# Fitting a nanobody to the loops of a cell wall hydrolase

The surface this nanobody covered on the cell wall hydrolase of Sphingomonas lacunae was mostly loops, with a short stretch of strand. It offered aromatic rings, prolines and glycines to rest against, arginines to pair with, and backbone available for hydrogen bonds. Nothing was measured in a lab: both the structures and the effects on binding were computed.

Target sequence: MTPPSIPFPPASSETQLVIRHDSLAALVAATPHREPEDNDLRCLATGVYFESRGEPLDGQLAVANVILNRASSGRFASSACAVLTQPGQFSFVRRGVIPSPSTSAAWRAAVAVARIAREEQWHSPAPGALFFHARHVSPGWARPVVARLGNHIFYR

Starting nanobody: QVQLVETGGGLVQAGGSLRLSCATSGFDFSPFPMGWYRQAPGKERELVASIIDNGGTNYADSVKGRFTISRDNAKNTISLEMNSLKPDDTAVYYCNIISASGGANNNWGQGTQVTVSS

Structure prediction before any mutation:
Amino acid sequence: MTPPSIPFPPASSETQLVIRHDSLAALVAATPHREPEDNDLRCLATGVYFESRGEPLDGQLAVANVILNRASSGRFASSACAVLTQPGQFSFVRRGVIPSPSTSAAWRAAVAVARIAREEQWHSPAPGALFFHARHVSPGWARPVVARLGNHIFYR
Amino acid sequence: QVQLVETGGGLVQAGGSLRLSCATSGFDFSPFPMGWYRQAPGKERELVASIIDNGGTNYADSVKGRFTISRDNAKNTISLEMNSLKPDDTAVYYCNIISASGGANNNWGQGTQVTVSS
Repeated sequence: MTPPSIPFPPASSETQLVIRHDSLAALVAATPHREPEDNDLRCLATGVYFESRGEPLDGQLAVANVILNRASSGRFASSACAVLTQPGQFSFVRRGVIPSPSTSAAWRAAVAVARIAREEQWHSPAPGALFFHARHVSPGWARPVVARLGNHIFYR
Repeated sequence: QVQLVETGGGLVQAGGSLRLSCATSGFDFSPFPMGWYRQAPGKERELVASIIDNGGTNYADSVKGRFTISRDNAKNTISLEMNSLKPDDTAVYYCNIISASGGANNNWGQGTQVTVSS
């Protein structure tokens, strides 16, 4: 048995069973949906919920990655909660108050998607994205398009 | 408190030029996209120009080639240089922050009136 000092990918050795998921949907189903254990995860899931509920899962994951990319960029605020409360950026946040989503299948999916994004358990469907908009909105961002997912277009 | 103050409007003959200015305060807007919007009487507000943090710009087809948006992040100001003005450009002009999802912030300034006479 080789020691687990190899960061990744593990060799095809028998003593480390790597559970792989054939789809994002399977991974979401296998990911805990329980209430977020920390406030940063709760803020991230809340952003996914309000900005992308009803979108396909890869679109929801891309929204999660927009929030995380902003938080790590050094040019925006430095946490998911702080990113969401930046003035004028997320319309569901009013006067700096992040609302509590009602319990629902959409909320549980958003929680799982947020866990996957923060733990980097799936490839980003919109690498480096910092902005997005609905297909029918024309904000005129002169930035590279990195993905078109569901009803959203994502930009670096 | 976030504030947006538009200036530079006025009455101008068709073919003329104006330069609008937007002073922003209450937060550092330098990482965020900004836009100029206009609203003619009885019409919805429309985005006419946008500028992102690194200076990249975009324009509505109706103003492309005639209007130029710029920003000065050190002074928290955004400007709109308007050339070759047409009567159809008559509107109240507003600046605003563009959200992460491409929409406008709900906190509008007073705007500045541009009137283009024939």

Numbering runs sequentially along each chain, with no antibody scheme. Each round mutated the running best, initially the starting nanobody.

## CDR3 and CDR1 along the glutamine-bearing loop

Round 1 combined A100→Y and G102→V in CDR3. A100 had touched the target's F90 and hydrogen-bonded through its backbone to Q89 and F132, while G102 had grazed F132, H133 and nearby residues. The predicted status of the pair was affinity greatly diminished versus the running best. The variant could not be placed reliably on the target. Crowding was a plausible cause, though either mutation could have been responsible.

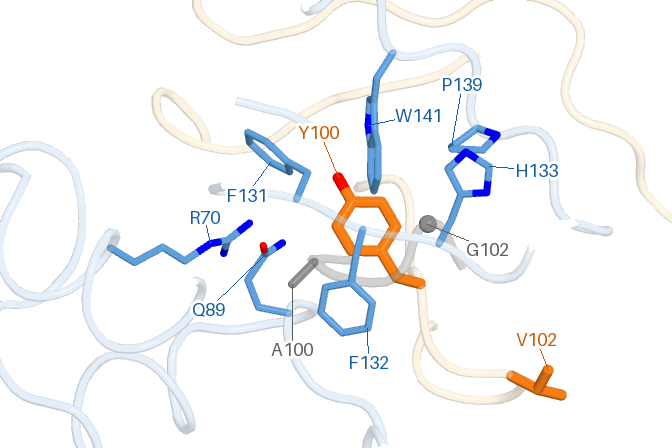
A100→Y and G102→V laid onto the earlier pose, with old side chains gray, new ones orange, and target residues, including Q89, F132 and W141, blue. Here and below, any dashes link polar atoms that lie close in one sampled model; some don't hold up in repeat predictions, and the text doesn't count them.

Round 2 evaluated F32→Y in CDR1, where the phenylalanine had rested against the target's F76, Q86 and Q89. The result was a looser predicted binder than the running best. Tyrosine kept those contacts and added a hydrogen bond to Q86, which perhaps did not repay the cost of stripping water from its hydroxyl.

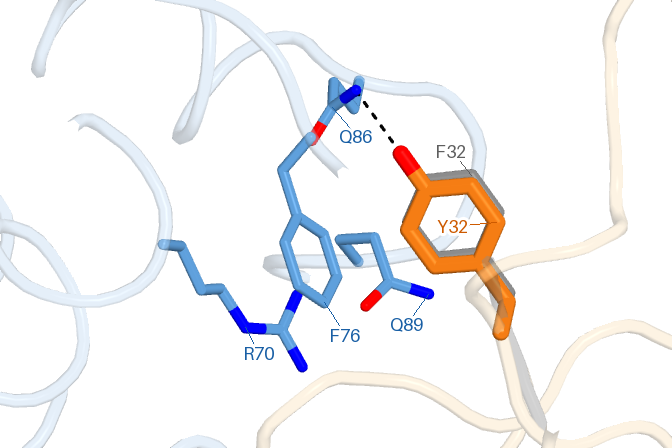
F32→Y beside the target's F76, Q86 and Q89.

Round 3 paired F27→N with S101→L. F27 had leaned on the target's P87, and S101 on its F132. This variant was expected to bind less tightly than the running best. Both contacts survived, and leucine also reached the target's E51. Losing a ring against proline or putting hydrocarbon beside a charge could each have been costly.

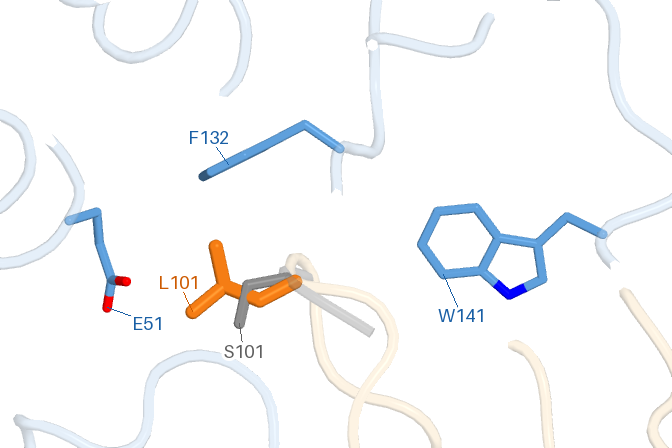
S101→L with the target's E51, F132 and W141.

Round 4 brought S30→N and N105→G. S30 had made no lasting contact, while N105 had sat against the target's G88. Introduced into the running best, the pair produced a large gain in predicted binding, and both were carried forward. N30 still had no steady partner, G105 only brushed G88, and the binder's N58 lost its hydrogen bond to the target's G140. These contacts did not explain the gain, but glycine may have let CDR3 adopt a less strained shape.

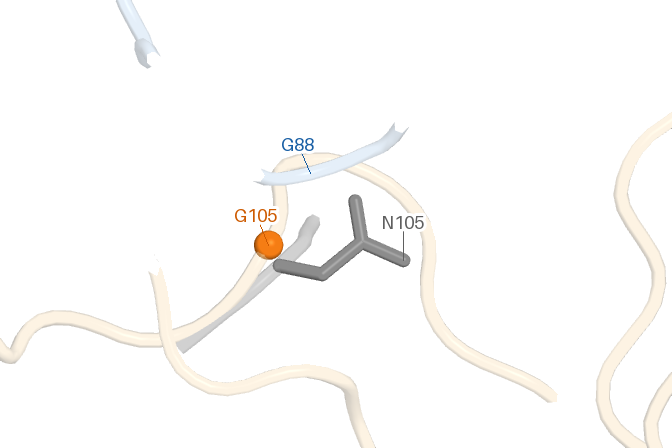
N105→G next to the target's G88.

Round 5 tried P31→T, at a CDR1 proline touching the target's F76. In terms of modelled binding, it was an improvement over the running best, and it was kept. Threonine still met F76, while the binder's I97 lost contact with the target's P87. With no new contact to credit, a freer backbone was one possible explanation.

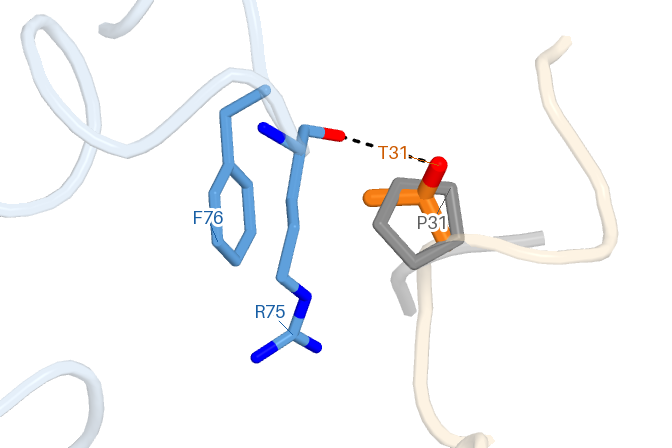
P31→T near the target's R75 and F76.

## CDR3 at the strand, CDR2 by the arginines

Round 6 tested A100→R alone, at the alanine lying against the target's Q89, F90 and F132. The mutation badly hurt predicted binding. No trustworthy bound arrangement emerged, as in round 1, suggesting that a backbone held so close to the target left little room for a large side chain.

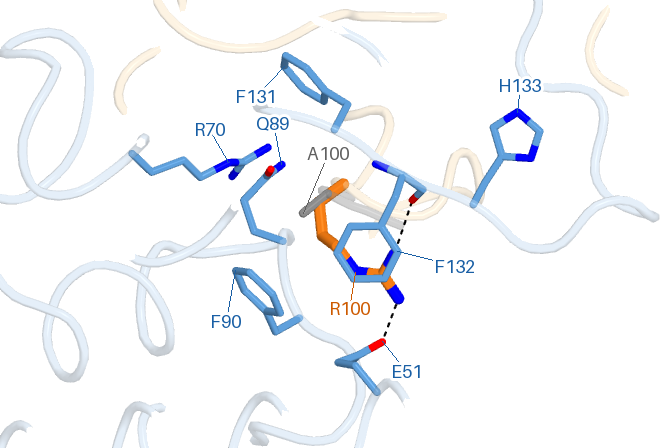
A100→R among the target's R70, Q89, F90 and F132.

Round 7 combined D53→Y and S99→N. D53 had formed salt bridges with the target's R75 and R143, and S99 had touched its Q89. Computed affinity fell far below that of the running best. N99 still met Q89, but Y53 found no stable partner, and the binder's V2 and I52 lost the target's P87 and A142, respectively. Losing the charge pairing probably mattered, although the asparagine may have contributed.

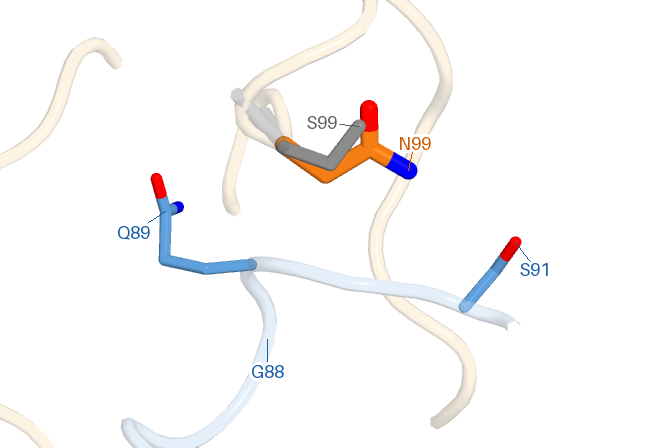
S99→N beside the target's G88, Q89 and S91.

Round 8 evaluated S50→Y with S101→M. S50 had hydrogen-bonded to the target's P139 backbone, and S101 had touched its F132. The resulting nanobody was predicted to be a much looser binder than the running best. Yet tyrosine lay along the target's P139 to W141 and bonded to the backbone from G140 to A142, while methionine added its E51 and F90. Elsewhere, the binder's N58 regained its bond to the target's G140, and N106 lost its bond to the target's S91. The extra bulk may have shifted the fit.

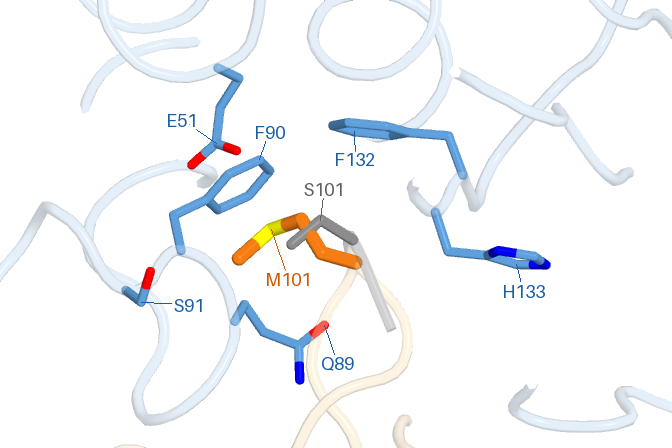
S101→M with the target's E51, F90 and F132.

Round 9 made D53→E, at the acid bridging the target's R75 and R143, and A100→L, at the alanine beside its Q89, F90 and F132. The variant was expected to bind less tightly than the running best. Glutamate preserved the salt bridges and leucine reached the target's R70, but backbone-to-backbone bonds vanished between binder position 100 and target Q89, and between binder G102 and target F132. Leucine may have pried CDR3 away, though its effect was not isolated.

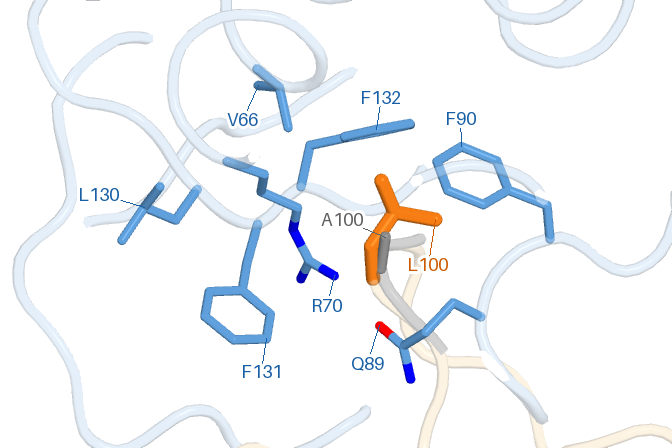
A100→L among the target's R70, Q89, F90 and F132.

## Around the target's F76, S91 and P139

Round 10 revisited F32→Y, now with N30, T31 and G105 in the binder. F32 had still rested on the target's F76, Q86 and Q89. Introduced into this running best, the mutation produced a loss in predicted binding. Tyrosine again hydrogen-bonded to Q86, this time without nestling against it. The repeat suggested that the site preferred a ring with no polar tip.

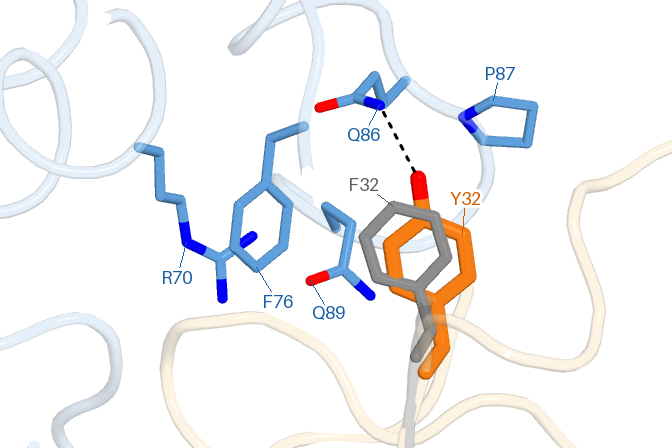
F32→Y with the target's F76, Q86, P87 and Q89.

Round 11 tried N106→K in CDR3. The asparagine had touched the target's S91 and bonded to the backbone of S91 and V93. For modelled binding, this was a step backward from the running best. Lysine held on to S91 but lost V93 and brought its positive charge near the target's R94, where repulsion was likely.

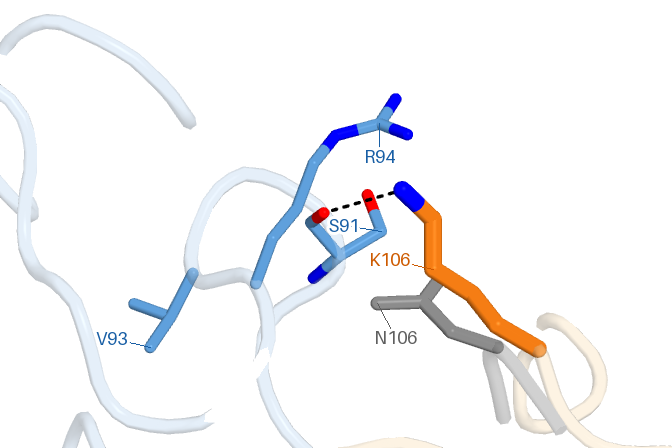
N106→K near the target's S91, V93 and R94.

Round 12 tested S50→P, replacing the serine bonded to the target's P139 backbone. It neither helped nor hurt predicted binding appreciably, and the running best kept serine. Proline gave up the hydrogen bond and settled against the target's P139 and G140, apparently an even trade.

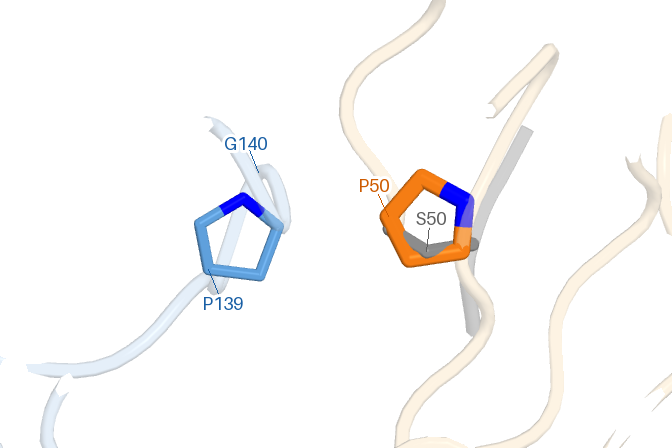
S50→P beside the target's P139 and G140.

## The target's P87 to Q89 stretch and W141 loop

Round 13 combined F32→W and S99→G. Both old residues had touched the target's Q89, and F32 also its F76 and Q86. Predicted affinity was sharply diminished versus the running best. Tryptophan kept the same partners, but glycine made only glancing contacts, and the binder's I98 lost its backbone bond to Q89. An oversized ring, a slacker CDR3 or both could have disturbed the fit.

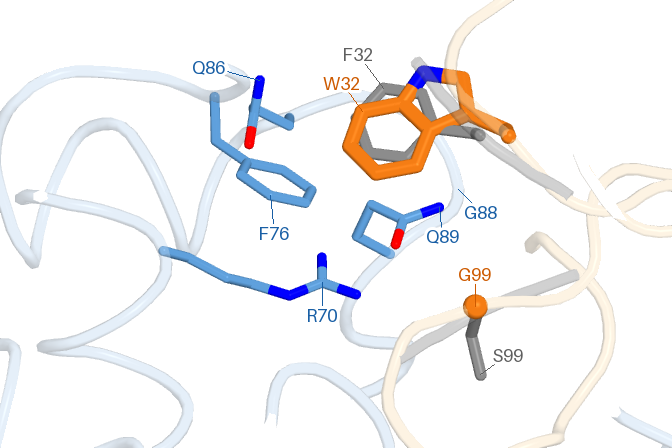
F32→W and S99→G around the target's F76, Q86, G88 and Q89.

Round 14 evaluated F27→D with S99→N, at residues that had met the target's P87 and Q89, respectively. The modelled result was a far looser binder than the running best. N99 retained Q89, but D27 made no steady contact, and the binder's I52 lost the target's R143. Aspartate was probably a poor substitute for a ring against proline, although S99→N had also featured in round 7's large loss.

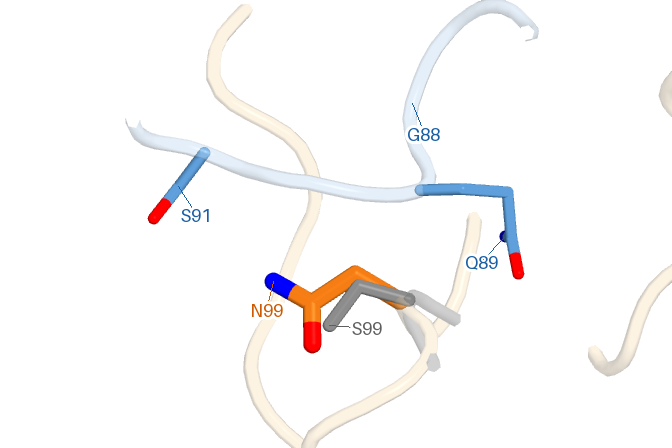
S99→N with the target's G88, Q89 and S91.

Round 15 made I97→M, at a CDR3 residue lying against the target's G88. This variant was expected to bind less tightly than the running best. Methionine reached P87 as well as G88, but the binder's N106 lost its hold on the target's S91. The branched isoleucine may have supported the loop better.

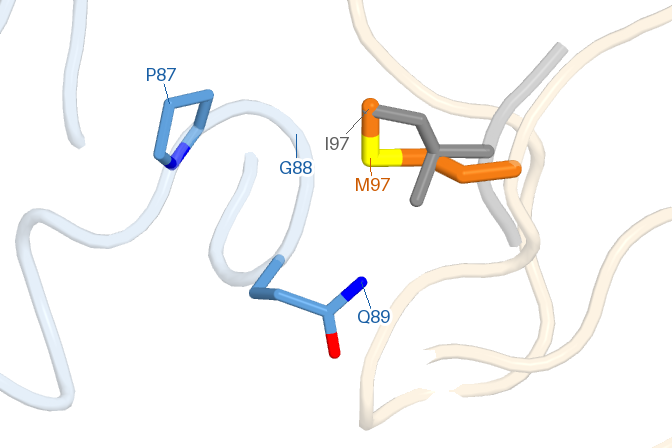
I97→M beside the target's P87, G88 and Q89.

Round 16 paired T31→L with I52→G. T31 had touched the target's F76, and I52 had spanned its W141, A142 and R143. Placed in the running best, the pair produced a loss in computed binding. Leucine only skimmed the surface and glycine had no lasting contact, although the binder's N54 gained a bond to the target's A142 backbone. Poorer packing at either site could have explained the loss.

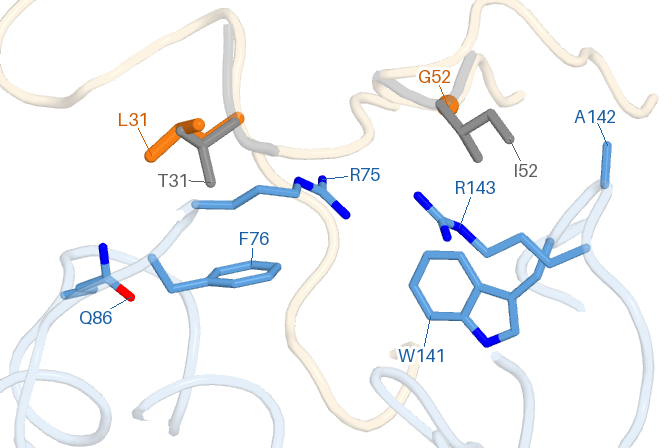
T31→L and I52→G with the target's F76, W141, A142 and R143.

Round 17 tried G105→N, restoring the original residue where glycine had brushed the target's G88. In predicted binding, it was a step backward from the running best. Asparagine sat against G88 again, while the binder's N106 lost its close fit to the target's S91 and its bond to V93. Because N30 stayed, this reversal showed that glycine itself helped, perhaps by letting its neighbour settle. It left open whether N30 had contributed too.

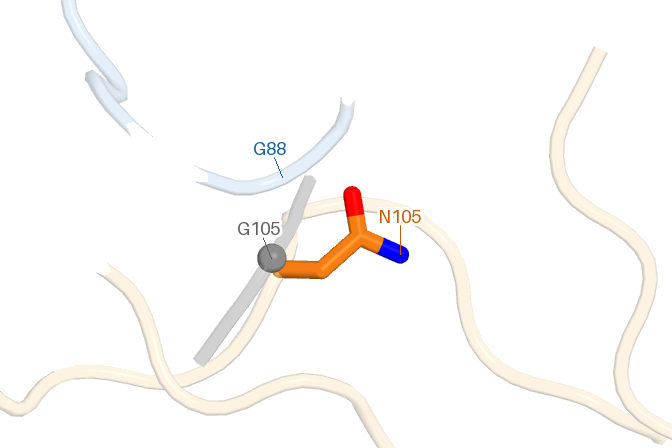
G105→N next to the target's G88.

## The whole interface

The overall best was the round 5 design, carrying S30→N, P31→T and N105→G. It was predicted to bind far better than the start, with a confidently modelled interface.

Final nanobody: QVQLVETGGGLVQAGGSLRLSCATSGFDFNTFPMGWYRQAPGKERELVASIIDNGGTNYADSVKGRFTISRDNAKNTISLEMNSLKPDDTAVYYCNIISASGGAGNNWGQGTQVTVSS

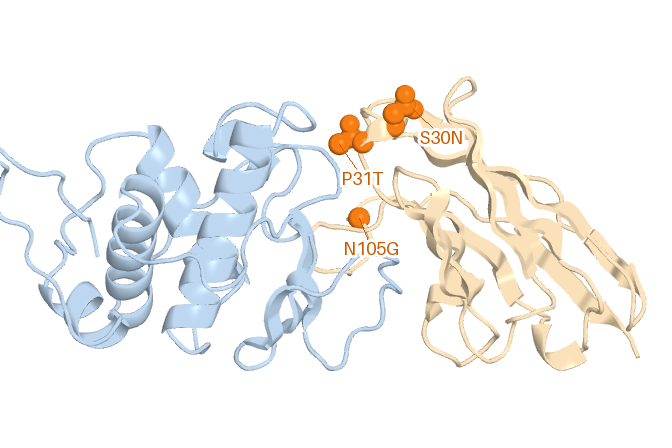
The final complex, with the target pale blue, the binder pale orange and side chains that differ from the start as orange spheres.

The predictions favored a CDR3 that laid its backbone against the target, with I98, A100 and G102 bonding to the target's Q89 or F132. Small alanine suited binder position 100, branched isoleucine 97, glycine 105, and a neutral asparagine 106, near the target's R94. The binder's serines at 99 and 101 looked worth keeping, though they were only changed in pairs.

In CDR1, the predictions preferred threonine at 31 and phenylalanine at 32, both against the target's F76. Paired mutations pointed more tentatively to a ring at binder position 27 for the target's P87, a hydrophobic side chain at 52 for its W141, and an acid at 53 for its R75 and R143. Binder position 50 accepted serine or proline.

They argued against bulk in the middle of CDR3, a hydroxyl on the ring at 32, and positive charge at 106. Larger side chains often added contacts while predicted binding fell, so the favored approach on this surface was to keep CDR3 compact and preserve its hydrogen bonds to the target's backbone.